A binder for this site on bacterial 6-carboxy-5,6,7,8-tetrahydropterin synthase has to satisfy several kinds of chemistry at once. Aromatic and aliphatic side chains need covering, the charged groups among them need partners or water, and a loop offers backbone atoms for hydrogen bonding. The binder here is an antibody Fv, numbered sequentially along each chain. All structures and outcomes come from a computational model, so they are plausible predictions that no experiment has checked.

Target: MFRVTVTKSFSAAHALKIGGKCEDLHGHNFKVDVTVEGRKLSPEGLLIDFRDLKKWTVEVLDELDHKYLNELAPFSGDCATSERVARFIFESLAARMKGHAARIAEVTVWESDNARVSYTGETR

Starting design: VH: EVKLEESGGGLVQPGRSMKLSCVASGFIVSLYGMNWVRQSPEKGLEWIAQITASFLGSETYYSDSVKGRFTISRDDSKSSVYLQMKNLRSEDMGIYYCTWDGSPGKNWGQGTSVTVSS VL: DVVMTQTPLSLPVSLGDQASISCRSSQSLLLAKGFNLLHWYLQKPGQSPKLLIHRASNRESGVPDRFSGSGSGTDFTLKISRVEAEDLGVYFCSQSLQKPPTFGGGTKLELK

Computed backbone of the complex, before any changes:
Amino acid sequence: MFRVTVTKSFSAAHALKIGGKCEDLHGHNFKVDVTVEGRKLSPEGLLIDFRDLKKWTVEVLDELDHKYLNELAPFSGDCATSERVARFIFESLAARMKGHAARIAEVTVWESDNARVSYTGETR
Amino acid sequence: EVKLEESGGGLVQPGRSMKLSCVASGFIVSLYGMNWVRQSPEKGLEWIAQITASFLGSETYYSDSVKGRFTISRDDSKSSVYLQMKNLRSEDMGIYYCTWDGSPGKNWGQGTSVTVSS
Amino acid sequence: DVVMTQTPLSLPVSLGDQASISCRSSQSLLLAKGFNLLHWYLQKPGQSPKLLIHRASNRESGVPDRFSGSGSGTDFTLKISRVEAEDLGVYFCSQSLQKPPTFGGGTKLELK
């Protein structure tokens, strides 16, 4: 099993829950690790073209970059927690990768150097 | 380009049922929440129902005026969101819009008209 | 529910006039310093509402700079510095701080 990871970042604001409501606004530089896995290599010996994976990742992150995340349609006015952001990125990339031999395995979103959330999809 | 297109409106008698449809294109529907908003002369713009993105569990929320009578649902394979309206009342009359679920809702359909009359 | 009150209900103008529309909320719409969850829509005749200003003062892409939003907390204003024919229609404010989201009753901008 091969795994390929690309790292990109974006800057955005989101509000955190206080007492069950999204009240405190915070800005972050989010670091995002996208990992793709698979067993089959291309004739050139590649699991996936890094250029394609980087391009798709940038396209997804551009929807979030320089935004107030809680107001974006994917989050429906709810708290755009790092968990939900990681899921959104994962599912967006999975949809772009339909029909590809490799699959998205994990998305990690870092709120800071010391705090991260990873999402690996539903079971399996 | 994002497009939302409502259908299913028309004339209906009080107490009867009607189902509205919203077909979406230009985006991956499963990644986004959707709303129904109605517009009437008496009450203006009124939020009615919300369904969250499928990756967030497709949770549903309703205004108190329709809770128990209306059901919002989605079928991502058809890029569609629905509003099943039961036990229609005269106060349900108006133009129904589907919108991208967001605050604020950026994209609105053109609307479908619901007339409740005996 | 948060009640949104707009004034005036009808605003007759001549082209080139300045126009000012007020929106007042029954509760503060201030989420954080500089972040008011108050939005403005324009509905032209025969069309659905379109987002014009988000978060009190931020113009949507393609919205002319003759539109400006201001205010904080419970009192908000939309101004049009020079009304053009394409600006005619009904203006709505809305809030997204508390569920359910609610809308003002509208202000019809129309020719004298």
């Amino acid at each position: 099993m091969f795994r390929v990871t690309v790292t990109k970042s974006f800057s955005a604001a989101h509000a955190l829950k206080i007492g069950g409501k999204c009240e405190d606004l915070h800005g972050h530089n989010f670091k995002v690790d996208v990992t793709v896995e698979g067993r089959k290599l291309s004739p050139e010996g590649l699991l996936i073209d890094f250029r394609d994976l980087k391009k798709w990742t940038v396209e997804v992150l551009d929807e979030l970059d320089h935004k107030y995340l809680n107001e974006l349609a994917p989050f429906s006015g709810d708290c755009a927690t790092s968990e939900r952001v990681a899921r959104f990125i994962f599912e967006s990339l999975a949809a772009r990768m339909k029909g590809h031999a490799a699959r998205i395995a994990e998305v990690t979103v870092w709120e800071s150097d010391n705090a991260r959330v990873s999402y690996t999809g539903e079971t399996r | 380009e994002v497009k939302l297109e409502e259908s299913g409106g028309g004339l209906v008698q009080p107490g009867r049922s009607m189902k509205l449809s919203c077909v979406a294109s230009g985006f991956i529907v499963s990644l986004y929440g959707m709303n129904w908003v109605r517009q009437s002369p008496e009450k203006g713009l009124e939020w009615i129902a919300q369904i969250t993105a499928s990756f967030l569990g497709s949770e549903t929320y309703y205004s108190d005026s329709v809770k128990g009578r209306f059901t919002i649902s989605r079928d991502d394979s058809k890029s569609s969101v629905y509003l099943q309206m039961k036990n229609l009342r005269s106060e349900d009359m108006g133009i129904y819009y589907c919108t991208w679920d967001g605050s604020p809702g950026k994209n609105w359909g053109q609307g479908t008209s619901v007339t409740v009359s005996s | 529910d948060v009640v949104m009150t707009q004034t005036p209900l009808s605003l007759p103008v001549s082209l080139g006039d300045q126009a000012s529309i007020s929106c007042r909320s029954s509760q503060s719409l201030l989420l954080a310093k500089g972040f008011n969850l108050l939005h403005w829509y324009l509905q032209k005749p025969g069309q659905s509402p379109k987002l014009l200003i988000h978060r009190a003062s931020n113009r949507e892409s393609g919205v002319p700079d003759r539109f400006s939003g201001s205010g904080s907390g419970t009192d908000f204003t939309l101004k049009i510095s020079r009304v053009e024919a394409e600006d005619l229609g009904v203006y709505f404010c809305s809030q997204s701080l508390q569920k359910p989201p609610t809308f003002g009753g509208g202000t019809k901008l129309e020719l004298k």

The starting heavy chain lies across the target's loop around A73 and P74 and the helix carrying F88. The light chain covers target L25 and Y68 and pairs with target E71. Each trial is made from, and compared with, the working design, which is the best one so far.

The first trial is light-chain L97R, and predicted binding is stronger. The leucine in CDR-L3 has no steady contact with the target, whereas arginine forms a salt bridge with target E23. A long, positive side chain probably helps by reaching a carboxylate that leucine cannot pair with. The swap joins the working design.

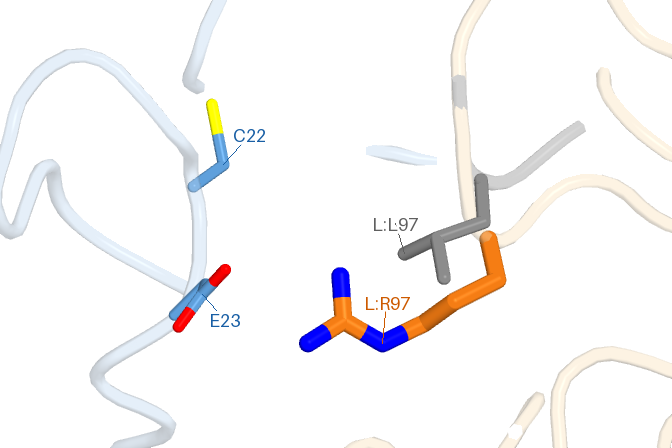
Light-chain L97R near target C22 and E23, with the old side chain in gray, the new one in orange and target residues in blue. Throughout, dashed lines are the polar contacts of just the one model drawn; some don't hold up in repeat predictions, and the text doesn't count them.

With light-chain F35M, predicted binding is about the same. Phenylalanine and methionine both rest against target L25 and Y68 from CDR-L1, which suggests that this patch accepts a flexible hydrophobic chain as readily as a ring. The working design keeps F35.

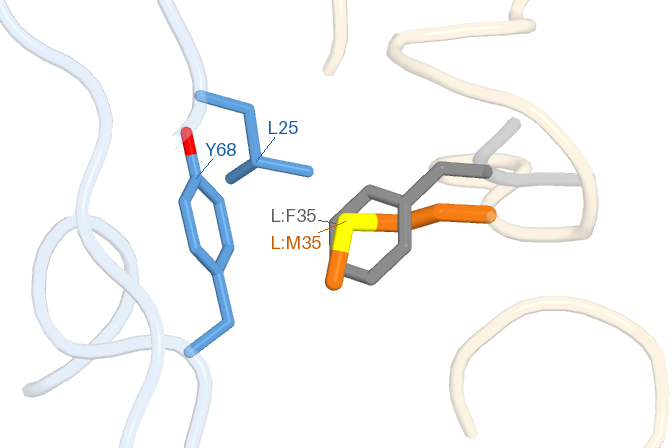
Light-chain F35M beside target L25 and Y68.

Combining heavy-chain F55M with light-chain K99R makes predicted binding much weaker. In CDR-H2, methionine keeps the phenylalanine's contacts with target P74, R87 and F88, including a backbone hydrogen bond to R87, and adds F75. In CDR-L3, lysine hydrogen-bonds to the backbone of target G77, while arginine only grazes S76. The cost could come from the lost bond, the lost ring or both, and neither swap is kept.

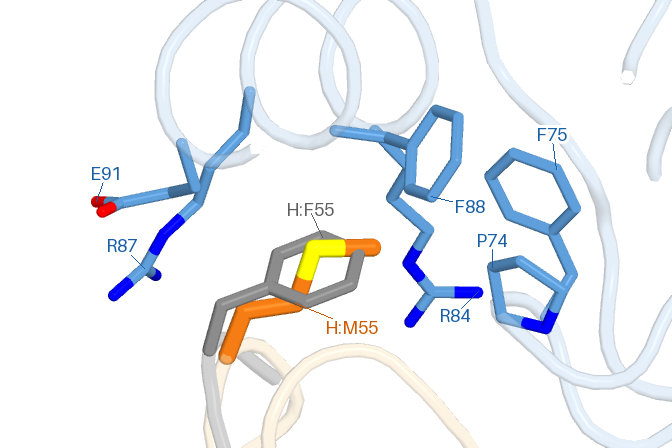
Heavy-chain F55M among target P74, F75, R84, R87, F88 and E91.

Heavy-chain F55W with light-chain F35M leaves predicted binding essentially unchanged. Tryptophan retains the phenylalanine's contacts and extends to target F75, R84 and E91, while methionine again covers L25 and Y68. The larger ring fits, but touching more of the target brings no evident gain here. The working design stays as it is.

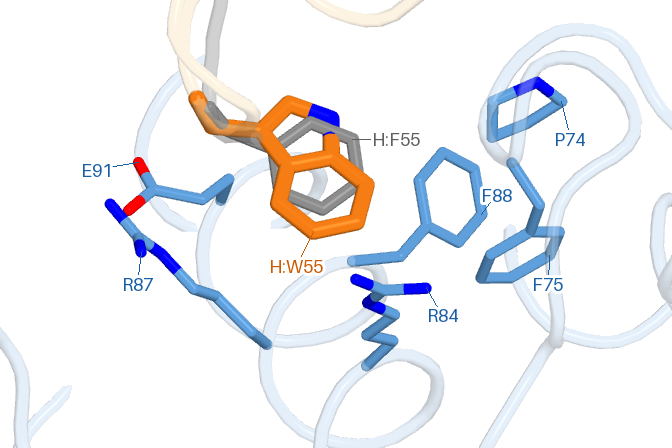
Heavy-chain F55W with target P74, F75, R84, R87, F88 and E91.

Predicted binding is far weaker for heavy-chain W100Y with light-chain F35N/L37F/R55L. Beforehand, heavy-chain W100 rests on target A73, light-chain F35 and L37 share target Y68, and light-chain R55 forms a salt bridge with target E71. The model cannot place this variant reliably, so its new contacts are unknown. Putting a polar amide on a hydrophobic patch and removing a glutamate's charged partner are both plausible costs. The set is dropped.

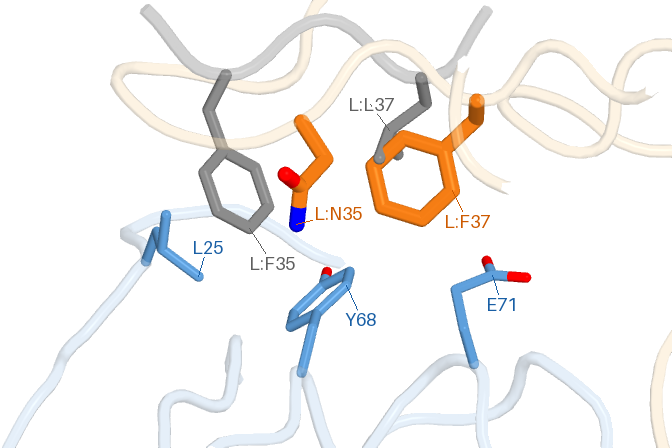
Light-chain L37F and F35N near target L25, Y68 and E71.

Heavy-chain Y32L/G33S/L56G with light-chain Q98T gives much weaker predicted binding, again without a trustworthy bound structure. In the working design, heavy-chain Y32 hydrogen-bonds to target E63 and covers A73 and P74, while its neighbor G33 bonds backbone to backbone with target A73. Heavy-chain L56 leans on target R84, and light-chain Q98 brushes target K21. A side chain in place of glycine may crowd the close backbone approach, though no single swap can be blamed. None is kept.

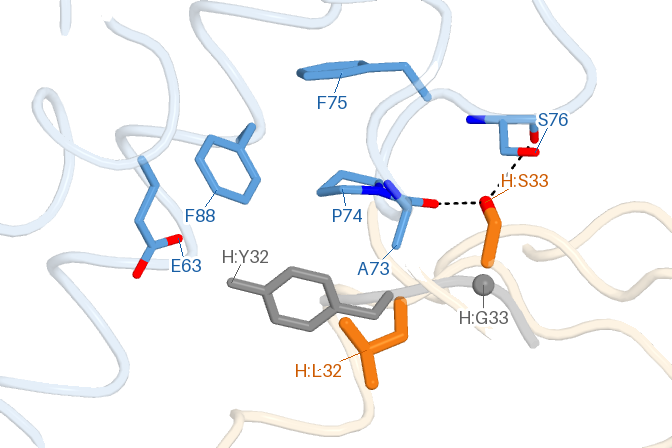
Heavy-chain G33S and Y32L with target E63, A73, P74, F75, S76 and F88.

For heavy-chain Y32L/T52L, predicted binding is weaker. Leucine at 32 in CDR-H1 loses the bond to target E63 and the packing on P74, and only skims A73. Position 52 in CDR-H2 stays marginal, exchanging a faint contact with target G77 for one with S76. The lost tyrosine contacts may matter, but the effect of T52L cannot be separated from them. The pair is set aside.

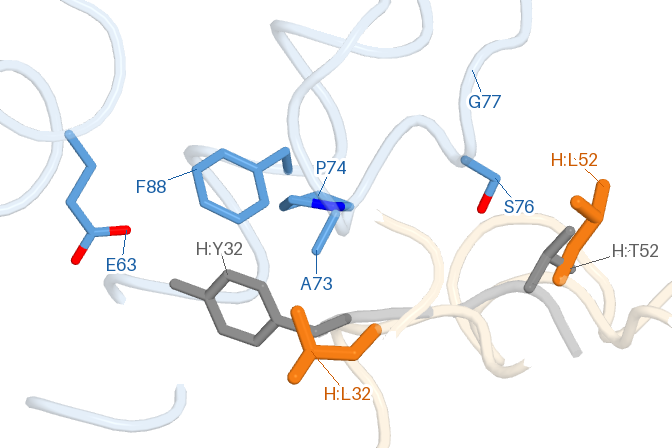
Heavy-chain Y32L and T52L near target E63, A73, P74, S76, G77 and F88.

Heavy-chain Y32V with light-chain R97K produces no clear change in predicted binding. Valine packs against target A73 but gives up E63 and P74, and lysine fails to hold the arginine's salt bridge to target E23. The contacts do not explain why these losses are tolerated, and the result cautions against treating either the tyrosine or the salt bridge as indispensable. The working design retains Y32 and R97.

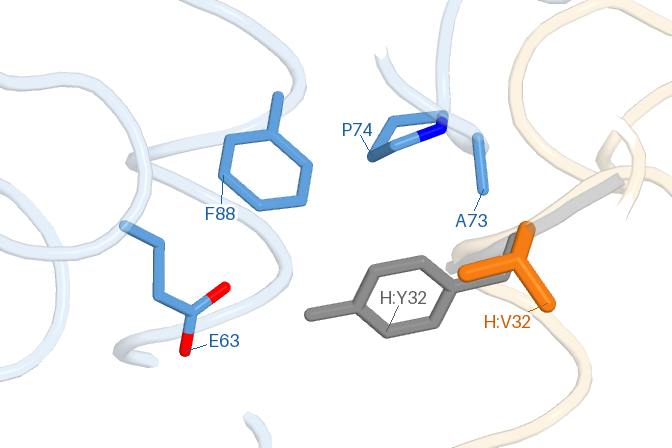
Heavy-chain Y32V with target E63, A73, P74 and F88.

The next trial, heavy-chain V29L/F55W/D101G/G105F, makes predicted binding stronger. Tryptophan again spreads onto target F75, R84 and E91. In CDR-H3, glycine gives up the aspartate's hydrogen bond to target S76 and only lightly touches A73 and S76. Positions 29 and 105 have no steady target contact before or after. Nearby, heavy-chain P104 now packs against target E71, while heavy-chain S103 loses its backbone bond to that residue.

Since F55W brought no gain earlier, a reshaped CDR-H3 may contribute, but the credit belongs to the set as a whole. All four swaps enter the working design.

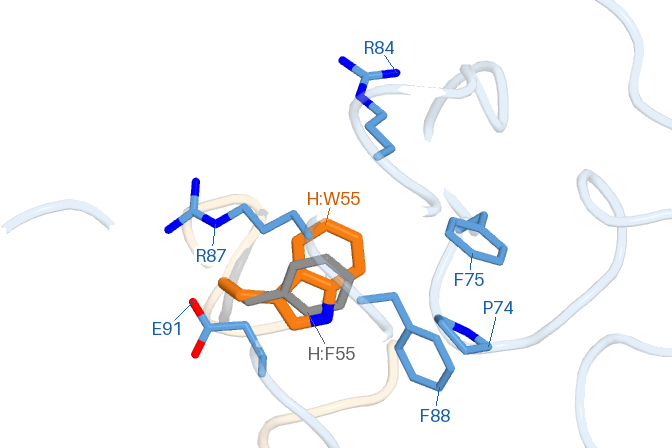
Heavy-chain F55W surrounded by target P74, F75, R84, R87, F88 and E91.

After heavy-chain S103G, predicted binding holds level. The serine's faint contact with target E71 disappears, but heavy-chain G102 gains a backbone bond to E71 and light-chain R55 settles against target Y68. The loop seems to rearrange without net benefit, so S103 stays.

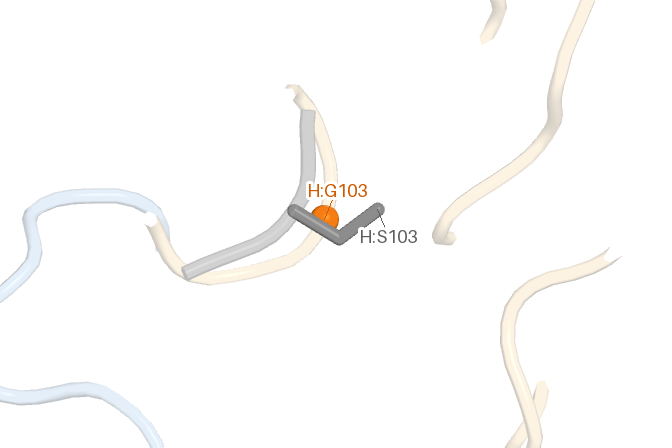
Heavy-chain S103G, with no target residue close enough to be drawn.

Heavy-chain G101L with light-chain L31V/F35G/R55F results in far weaker predicted binding. The model finds no dependable placement, so only the old contacts can guide an explanation. Light-chain L31 covers target E23 and Y68, and light-chain F35 covers target L25 and Y68, so shrinking both probably exposes that patch. R55F removes the charge facing target E71, and G101L adds bulk close to target A73 and S76. The swaps are discarded.

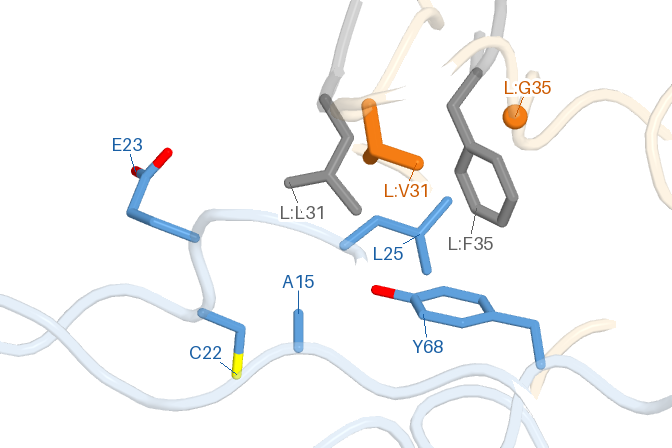
Light-chain L31V and F35G near target A15, C22, E23, L25 and Y68.

Pairing heavy-chain S103G with light-chain F35M leaves predicted binding about where it was. Glycine, like serine, just brushes target E71, and heavy-chain G102 again bonds to its backbone. Methionine takes over the phenylalanine's packing on target L25 and Y68. Two swaps that were neutral separately remain so together, and neither is adopted.

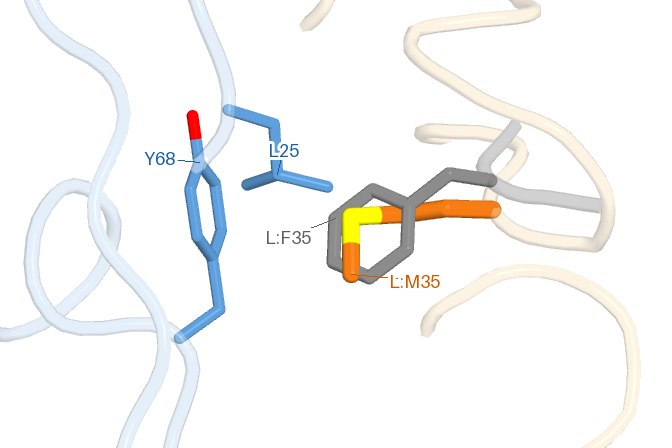
Light-chain F35M against target L25 and Y68.

With heavy-chain L31P and light-chain R55Q, predicted binding becomes much weaker. Proline in CDR-H1 touches target F88 in place of the leucine's E91 and S92. Glutamine in CDR-L2 reduces the salt bridge with target E71 to a hydrogen bond. New packing by heavy-chain I28 on target A95, and by heavy-chain Y32 on target E63 and F88, does not compensate. Proline's backbone constraint, the missing charge or both may be responsible, and the pair is dropped.

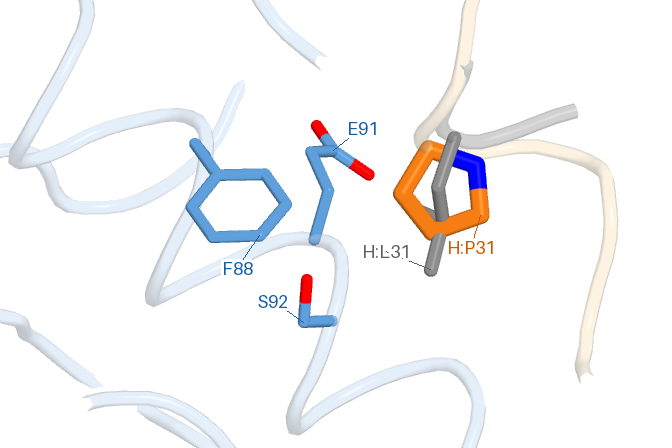
Heavy-chain L31P beside target F88, E91 and S92.

Heavy-chain S103N with light-chain F35M yields stronger predicted binding. Where serine hardly reaches target E71, asparagine bonds with it backbone to backbone. Methionine preserves the packing on target L25 and Y68, although light-chain A32 loses contact with L25. The level S103G/F35M trial differs only at heavy-chain 103, which points to asparagine as the source of the gain. It may favor a useful loop shape, since a backbone bond to E71 from G102 brought no such benefit. Both swaps are kept.

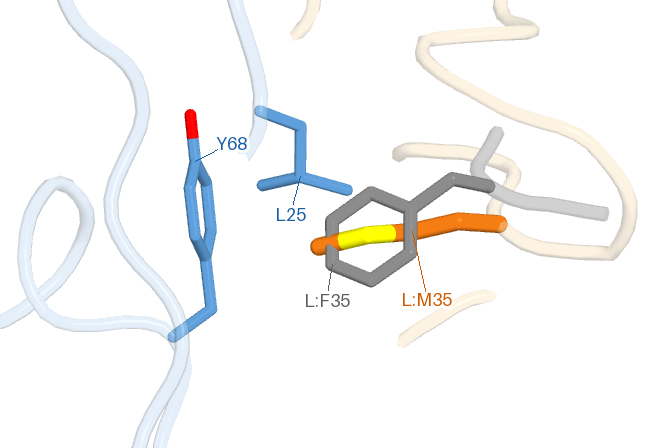
Light-chain F35M next to target L25 and Y68.

This is the best design overall, with a confidently modelled interface and much stronger predicted binding than the start. It carries heavy-chain V29L/F55W/D101G/S103N/G105F and light-chain F35M/L97R.

Final design: VH: EVKLEESGGGLVQPGRSMKLSCVASGFILSLYGMNWVRQSPEKGLEWIAQITASWLGSETYYSDSVKGRFTISRDDSKSSVYLQMKNLRSEDMGIYYCTWGGNPFKNWGQGTSVTVSS VL: DVVMTQTPLSLPVSLGDQASISCRSSQSLLLAKGMNLLHWYLQKPGQSPKLLIHRASNRESGVPDRFSGSGSGTDFTLKISRVEAEDLGVYFCSQSRQKPPTFGGGTKLELK

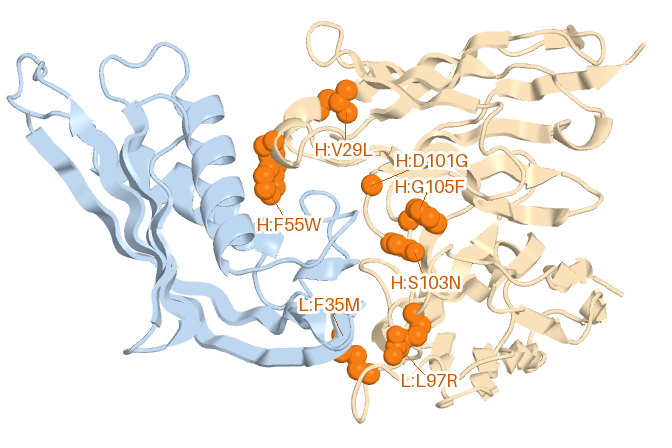
The final complex, with the target in pale blue, the binder in pale orange and side chains that differ from the start as orange spheres.

The predictions favor a binder that covers two hydrophobic patches and supplies partners for the nearby glutamates. Around target P74 and F88, they favor an aromatic residue at heavy-chain 55, flanked by leucines at heavy-chain 31 and 56. Over target L25 and Y68, they favor phenylalanine or methionine at light-chain 35 and leucine at light-chain 31. Arginine suits light-chain 55, facing target E71, and light-chain 97, facing target E23, although lysine at 97 is tolerated in one combination. Along the target's backbone, the best design uses heavy-chain G33 at A73, heavy-chain N103 at E71 and light-chain K99 at G77.

The predictions disfavor variants that remove the charge at light-chain 55, make light-chain 35 tiny or polar, or put proline at heavy-chain 31. The same goes for variants that add a side chain at heavy-chain 33, or combine methionine at heavy-chain 55 with arginine at light-chain 99. Each of these warnings comes from swaps made together, so it marks a risk whose individual cost remains unknown.